Mutating a nanobody against Cmr5

The starting design is a nanobody (VHH) modelled against the CRISPR type III-B/RAMP module-associated protein Cmr5 from a Candidatus Bathyarchaeota archaeon. All structures and effects on binding described here are computed predictions, and none comes from a laboratory measurement.

Target sequence: MSLKKMEKSGNSKFVDPRLLSNVFQHILSRRFADAERSIDELEVKIRERGYSEFASGFICALKGIVLMYRAGEQDTFISKLDLNNASMLKRYYREFLEHSKNKLHADYDCGYFSALAEFVHFALKNVDKKG

Starting nanobody: QVQLVESGGGLVQAGGSLRLSCAASGFTHDILTMAWYRQAPGKEREWVAAIFLVINLKKYADSVKGRFTISRDNAKNTVYLQMNSLKPEDTAVYYCYVKEDDKYWGQGTQVTVSA

Co-folded model of the target and the binder:
């Protein structure tokens, strides 16, 4: 499935793109309190549409990204992520998208991977603008 | 050079344990997934367990949950499969699987569980 089809299949429409972009911008600017508040706002809007395991996984991943950046722990996804390496970001984006559709995963895990895909996609777009 | 070196297979009685190892080397990019598959005679290769290394997520086939444990030695790019409470139904050739940009398979190691 192409990146354009994945975006139209609901990953970008699942959440308000402005709210999601705000979350990621706060994280990358190390404004973690603002990121947490933005995630809380986004969670409220998602839950107004009803509960789903996908949504729960998605929100958990966003909170996890904040935690990983704040803690600075070694051997985590964040410690290995090079935000200036377009080739790496493309590899991770494809991997996370594939997992978000993998039938071996429960809906919760699919949501988790979808949020990771959105994050690296945001980071990739920043590299493309700089290049 | 990409190399996958599997070890730890053998013959064991039902209820016993085995530990499989797969040492991966020669990769130039981050390994994304390390996994174990198995193939019994006359059957299709089936997934057993995986570590999705980017987020360190472990997953197991229903048939092995609670009996098998996948783990990794990050320093050596080695993945392990600890197999406890083995059953005759676990008899198969076990294959190491590694994903970098491409997908790589080991040559397999035989596990035979006697009644």
């Amino acid at each position: 499935m192409s990146l354009k089809k994945m975006e139209k299949s609901g990953n970008s429409k699942f959440v308000d793109p402005r709210l999601l972009s705000n979350v990621f911008q706060h994280i990358l600017s190390r404004r973690f309190a603002d990121a947490e508040r933005s995630i809380d706002e986004l969670e409220v809007k998602i839950r107004e549409r009803g509960y789903s395991e996908f949504a729960s996984g998605f929100i958990c991943a966003l909170k996890g990204i904040v935690l990983m950046y704040r803690a600075g722990e070694q051997d985590t996804f964040i410690s290995k992520l090079d935000l200036n390496n377009a080739s790496m970001l493309k590899r991770y984006y494809r991997e996370f998208l594939e997992h978000s559709k993998n039938k071996l995963h429960a809906d919760y895990d699919c949501g988790y991977f979808s949020a990771l895909a959105e994050f690296v996609h945001f980071a990739l777009k920043n590299v493309d603008k700089k290049g | 050079q990409v190399q996958l070196v599997e070890s730890g297979g053998g013959l064991v009685q039902a209820g016993g344990s085995l530990r499989l190892s797969c040492a991966a080397s020669g990769f130039t990019h981050d390994i994304l997934t390390m996994a174990w598959y198995r193939q019994a005679p006359g059957k299709e290769r089936e997934w057993v367990a995986a570590i999705f290394l980017v987020i360190n997520l472990k997953k197991y086939a229903d048939s092995v949950k609670g009996r098998f444990t996948i783990s990794r030695d990050n320093a050596k790019n080695t993945v392990y499969l600890q197999m406890n409470s083995l059953k005759p139904e676990d008899t198969a050739v076990y294959y190491c699987y590694v994903k970098e940009d491409d997908k790589y398979w080991g040559q397999g190691t035989q596990v035979t569980v006697s009644a």

Numbering runs sequentially along each chain, without an antibody numbering scheme. The nanobody sits on a mostly helical face of Cmr5. Its CDR1 lies against the target's Arg91, Tyr92 and Glu95, and CDR3 forms salt bridges with Arg91, Glu95 and Glu98. CDR2 covers a largely aromatic patch that includes Phe77, Phe96, Tyr112 and Phe113, while framework Trp47 rests on Leu104 in a target loop. Every mutation is in the nanobody, and each design is built from and compared with the incumbent, the best design so far.

The first design carries p.Glu100Leu in CDR3, where the glutamate only grazes the target's Arg91. Predicted affinity falls, and the nanobody can no longer be placed with confidence. So light a contact explains little, though a negative charge near the arginine may help.

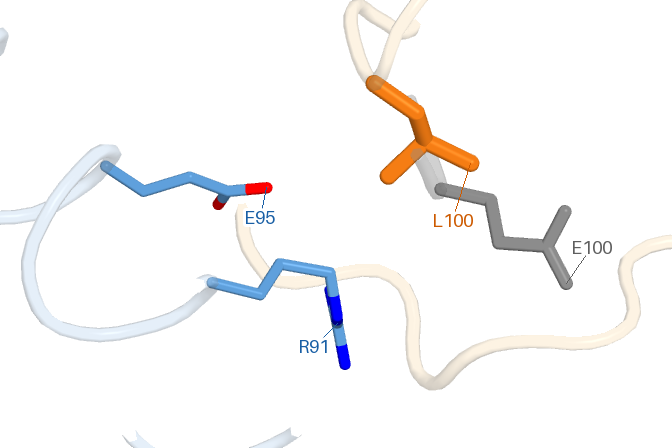
p.Glu100Leu near the target's Arg91 and Glu95, with the old side chain gray, the new one orange and target residues blue. Here and below, any dashes link polar atoms that lie close in one sampled model; the discussion ignores those that don't recur across predictions.

In CDR2, p.Val54Ile enlarges a valine that packs against the target's Phe77, Tyr92 and Phe96. Predicted affinity is essentially unchanged, so Val54 stays. Isoleucine keeps both phenylalanines but loses Tyr92, and framework Arg72 is no longer close to the like-charged target Lys80. The patch seems to tolerate an extra carbon without rewarding it.

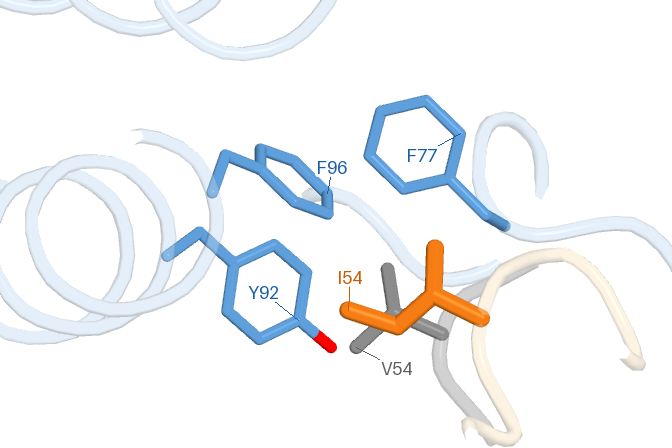
p.Val54Ile with the target's Phe77, Tyr92 and Phe96.

The next design pairs p.Thr33His in CDR1 with p.Lys59Pro in CDR2. The threonine hydrogen-bonds to the target's Glu95, and the lysine forms a salt bridge with Asp109. Together the mutations are predicted to destabilize the complex, and no reliable binding mode emerges. Histidine may crowd its site, or proline may distort the strand, but their effects cannot be separated.

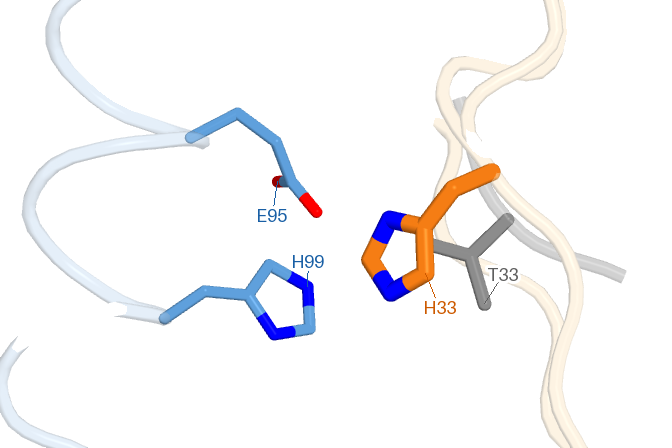
p.Thr33His with the target's Glu95 and His99.

With p.His29Trp, a CDR1 histidine lying against the target's Arg91 becomes a larger aromatic residue. Predicted affinity drops, and the placement becomes uncertain. Tryptophan often stacks well on arginine, so the difficulty may be fitting its double ring into this loop.

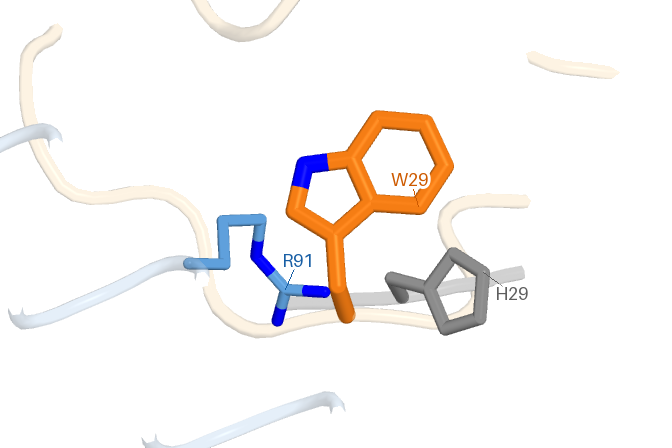
p.His29Trp beside the target's Arg91.

On its own, p.Lys59Thr replaces the salt-bridge partner of the target's Asp109. This is predicted to destabilize the complex, with no well-defined arrangement of the two chains. Threonine probably gives up the lysine's reach and charge while offering too little nonpolar surface in return.

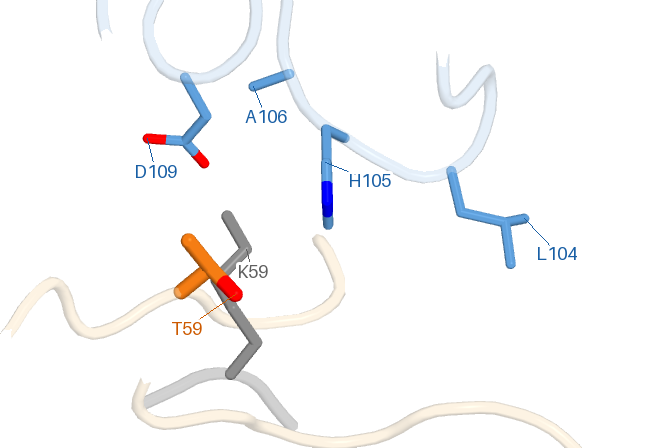
p.Lys59Thr near the target's Leu104, His105, Ala106 and Asp109.

Another design combines p.Ile31Pro in CDR1 with p.Phe52Val in CDR2. Ile31 has no lasting contact with the target, whereas Phe52 packs against its His99 and His105. Predicted affinity falls for the pair, and the docking is unreliable. Proline could bend CDR1 between its contacting residues, but this design does not isolate either mutation.

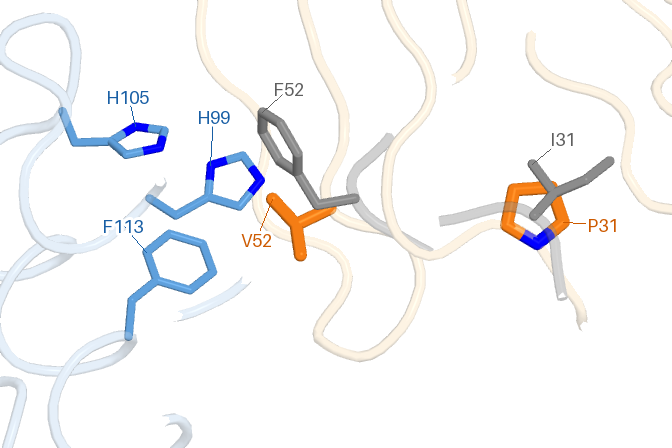
p.Phe52Val and p.Ile31Pro, with the target's His99, His105 and Phe113.

In CDR3, p.Lys99Asn changes a lysine that lies along the target's Glu95 and forms salt bridges with it and Glu98. The mutation is predicted to destabilize the complex, leaving the nanobody's position unresolved. A short, neutral amide is likely a poor substitute for a long, positive side chain facing acidic residues.

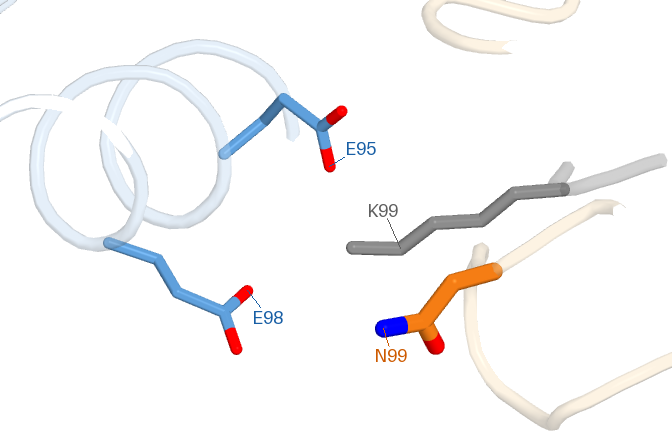
p.Lys99Asn with the target's Glu95 and Glu98.

Position 59 is revisited with p.Lys59Asn, again replacing the lysine paired with the target's Asp109. Predicted affinity falls, and no dependable model of the complex results. Like threonine, asparagine is short and polar, and probably supplies neither the charge pairing nor useful packing.

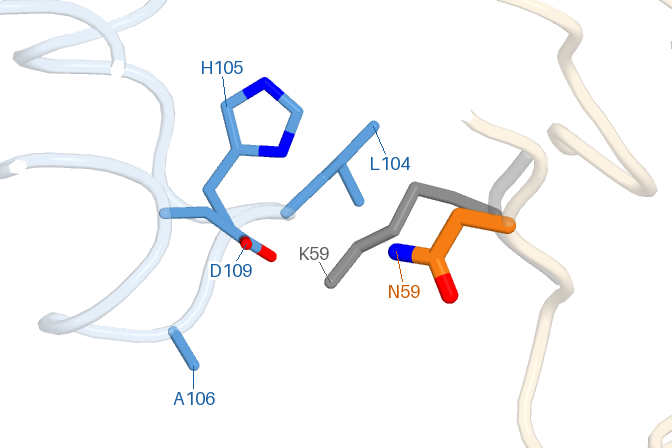
p.Lys59Asn laid onto the incumbent's pose, near the target's Leu104, His105, Ala106 and Asp109.

Nearby in CDR2, p.Leu57Phe puts an aromatic ring in place of a leucine that contacts the target's Phe113. The change is predicted to destabilize the complex, and the orientation becomes uncertain. The contacts do not explain why a ring fares poorly in these aromatic surroundings. The starting design remains the incumbent.

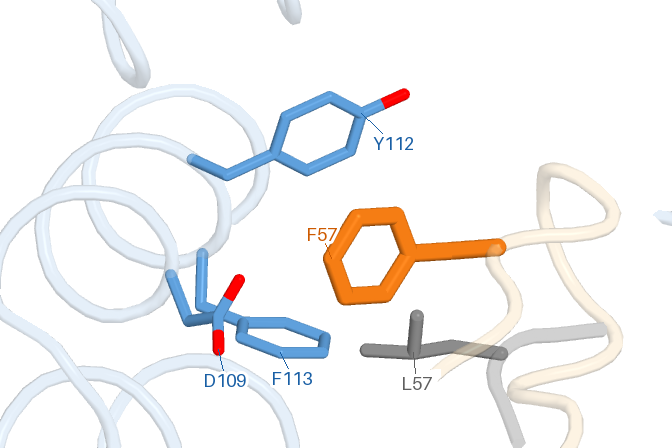
p.Leu57Phe with the target's Asp109, Tyr112 and Phe113.

The following design joins p.Phe52Val and p.Leu57Trp, replacing the phenylalanine on the target's His99 and His105 and the leucine on Phe113. Predicted affinity rises sharply, and this becomes the incumbent with both mutations carried forward. Val52 touches His99 and Phe113, while Trp57 packs against His105, Asp109 and Phe113 and hydrogen-bonds to Asp109. In CDR1, Asp30 gains a salt bridge and Leu32 a packing contact with the target's Arg91, and Thr33 gains a hydrogen bond to His99. The nanobody's Lys59 and Lys99 lose their bridges to Asp109 and Glu95, respectively, and its Ile55 leaves Tyr112. The smaller valine may make room for tryptophan, whose ring NH offers a hydrogen bond that leucine and phenylalanine cannot, but the gain belongs to the pair.

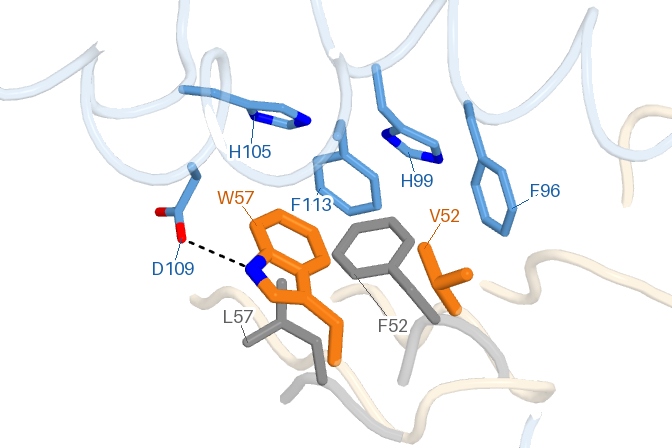
p.Phe52Val and p.Leu57Trp with the target's Phe96, His99, His105, Asp109 and Phe113.

In CDR1, p.Asp30Tyr replaces an aspartate that has a salt bridge and a backbone hydrogen bond to the target's Arg91, plus a hydrogen bond to Tyr92. It is predicted to destabilize the complex severely, and no convincing placement remains. A bulky, neutral ring probably cannot stand in for a compact acid here.

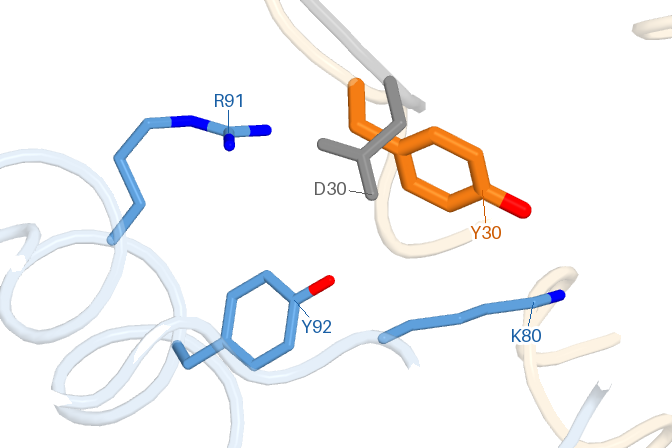
p.Asp30Tyr laid onto the incumbent's pose, near the target's Lys80, Arg91 and Tyr92.

The reversion p.Trp57Leu keeps Val52 but removes the tryptophan that touches the target's His105 and Phe113 and hydrogen-bonds to Asp109. Predicted affinity falls. Leucine still contacts Asp109 and Phe113, but lacks the hydrogen bond and the His105 contact. Elsewhere, Lys59 trades a hydrogen bond to the target's Leu104 backbone for its old Asp109 bridge, and Leu32 leaves Arg91. Tryptophan therefore contributes in its own right. Since Val52 alone still gives a defined complex, the earlier loss of one more likely came from Pro31.

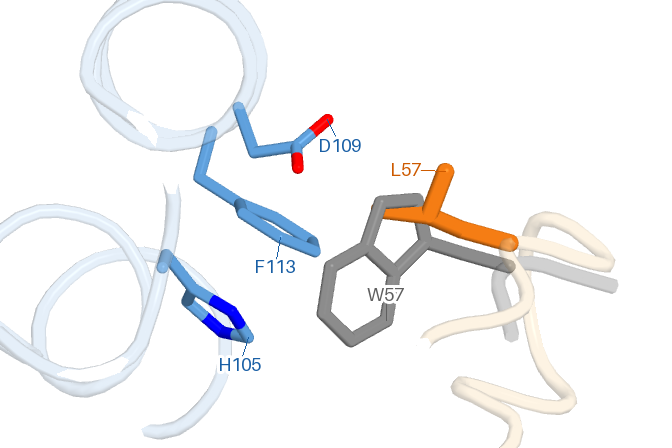
p.Trp57Leu with the target's His105, Asp109 and Phe113.

Next comes p.Lys59Leu. In the incumbent, this lysine rests on the target's His105 and hydrogen-bonds to it and to the Leu104 backbone. The mutation is predicted to stabilize the complex, and the design becomes the incumbent. Leu59 packs against His105, Asp109 and Phe113. Framework Trp47 gains contacts with the target's Leu104 and His105, and Trp57 shifts from His105 to Tyr108, although Asp30 loses its Arg91 salt bridge and Tyr92 hydrogen bond. With Trp57 now bonded to Asp109, the lysine's charge is probably dispensable, and leucine offers nonpolar bulk that threonine and asparagine, tried in the starting design, lack.

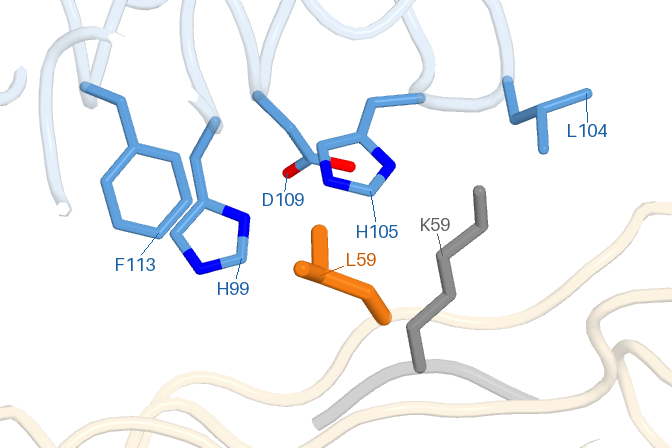
p.Lys59Leu with the target's His99, Leu104, His105, Asp109 and Phe113.

With p.Asp30Gly, the side chain is removed from a residue whose remaining contact is a backbone hydrogen bond to the target's Arg91. Predicted affinity falls steeply. Glycine keeps that bond, but the nanobody shifts and its His29 comes off Arg91. The aspartate may help hold CDR1 in shape or attract the arginine from a distance, roles that neither glycine nor tyrosine would fill.

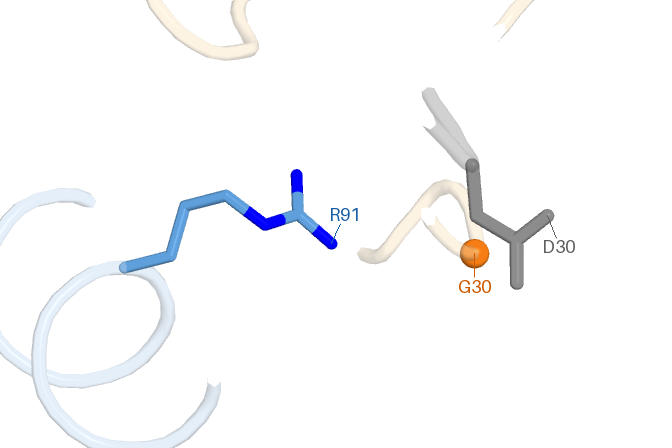
p.Asp30Gly beside the target's Arg91.

Also in CDR1, p.Leu32Arg replaces a leucine nestled against the target's Arg91, Tyr92 and Glu95. A large destabilization is predicted, with no trustworthy binding mode. Although Glu95 could offer a charge partner, arginine likely disrupts the close packing and is repelled by Arg91.

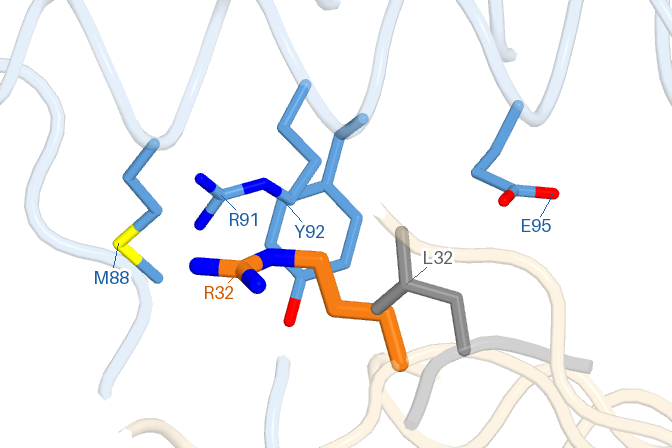
p.Leu32Arg with the target's Met88, Arg91, Tyr92 and Glu95.

A further design combines p.Leu59Ile and p.Glu100Phe. The leucine packs against the target's His105, Asp109 and Phe113, and the glutamate by now forms a salt bridge with Arg91. Predicted affinity drops substantially. Ile59 keeps His105 and Phe113 but loses Asp109, Phe100 finds no stable partner, and Asp30 loses its backbone bond to Arg91. Weaker anchoring at Arg91 would fit the result of p.Glu100Leu, but isoleucine's different branching may share the cost.

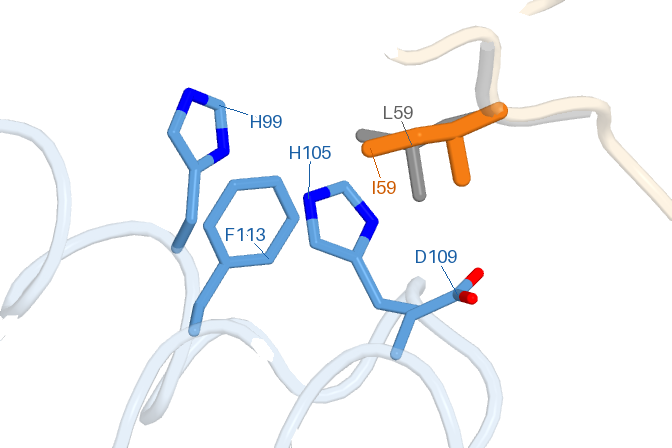
p.Leu59Ile with the target's His99, His105, Asp109 and Phe113.

The mutation p.Glu100Asp shortens the acidic side chain paired with the target's Arg91. Predicted affinity holds about level, and the incumbent keeps Glu100. Aspartate forms the same salt bridge, suggesting that charge matters more here than length.

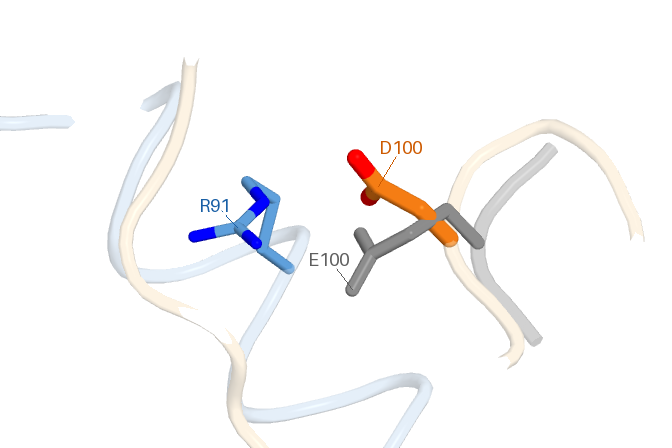
p.Glu100Asp beside the target's Arg91.

Now alongside Leu59, p.Trp57Leu replaces a tryptophan that packs against the target's Tyr108, Tyr112 and Phe113 and hydrogen-bonds to Asp109. The reversion is predicted to destabilize the complex. Leucine retains Tyr112 and Phe113 but loses Tyr108 and the hydrogen bond. The nanobody's Trp47 also leaves His105, while its Ile55 gains Phe96. In both settings, tryptophan's broad ring and hydrogen-bond donor appear to provide what leucine cannot.

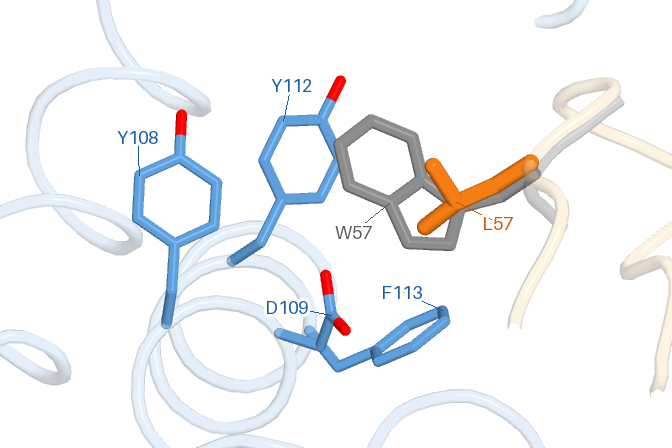
p.Trp57Leu with the target's Tyr108, Asp109, Tyr112 and Phe113.

The best design overall carries p.Phe52Val, p.Leu57Trp and p.Lys59Leu, all in CDR2. Its interface is modelled with confidence, and its predicted affinity is far above that of the starting design.

Final nanobody: QVQLVESGGGLVQAGGSLRLSCAASGFTHDILTMAWYRQAPGKEREWVAAIVLVINWKLYADSVKGRFTISRDNAKNTVYLQMNSLKPEDTAVYYCYVKEDDKYWGQGTQVTVSA

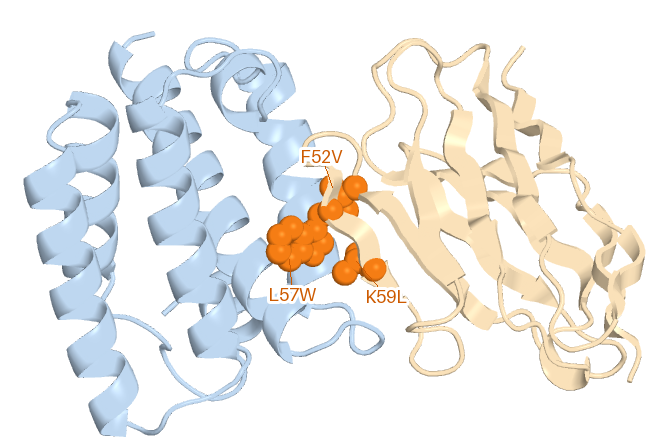
The whole final complex, with the target pale blue, the nanobody pale orange and side chains that differ from the start as orange spheres.

Against this face of Cmr5, the predictions favor a hydrophobic CDR2 gathered around the target's Phe113. They prefer tryptophan at nanobody position 57, covering Tyr108, Tyr112 and Phe113 while hydrogen-bonding to Asp109, accompanied by a small valine at 52 and leucine at 59. Valine or isoleucine suits position 54 against the target's Phe77 and Phe96. Ile55 and Trp47 complete the packing, though neither is varied.

Around the target's Arg91, the predictions favor histidine at nanobody position 29, aspartate at 30, leucine at 32 and either acid at 100. Lys99 supplies a positive charge for the target's Glu98, and Thr33 hydrogen-bonds to Glu95 and His99. They disfavor bulky rings at 29 or 30, glycine at 30, arginine at 32, a hydrophobic residue at 100 and loss of the lysine at 99. In CDR2, leucine at 57 is predicted to fall short of tryptophan, and phenylalanine at 57 and short polar residues at 59 fare poorly in the starting design. Both designs containing a new proline also lose predicted affinity, although each carries another mutation.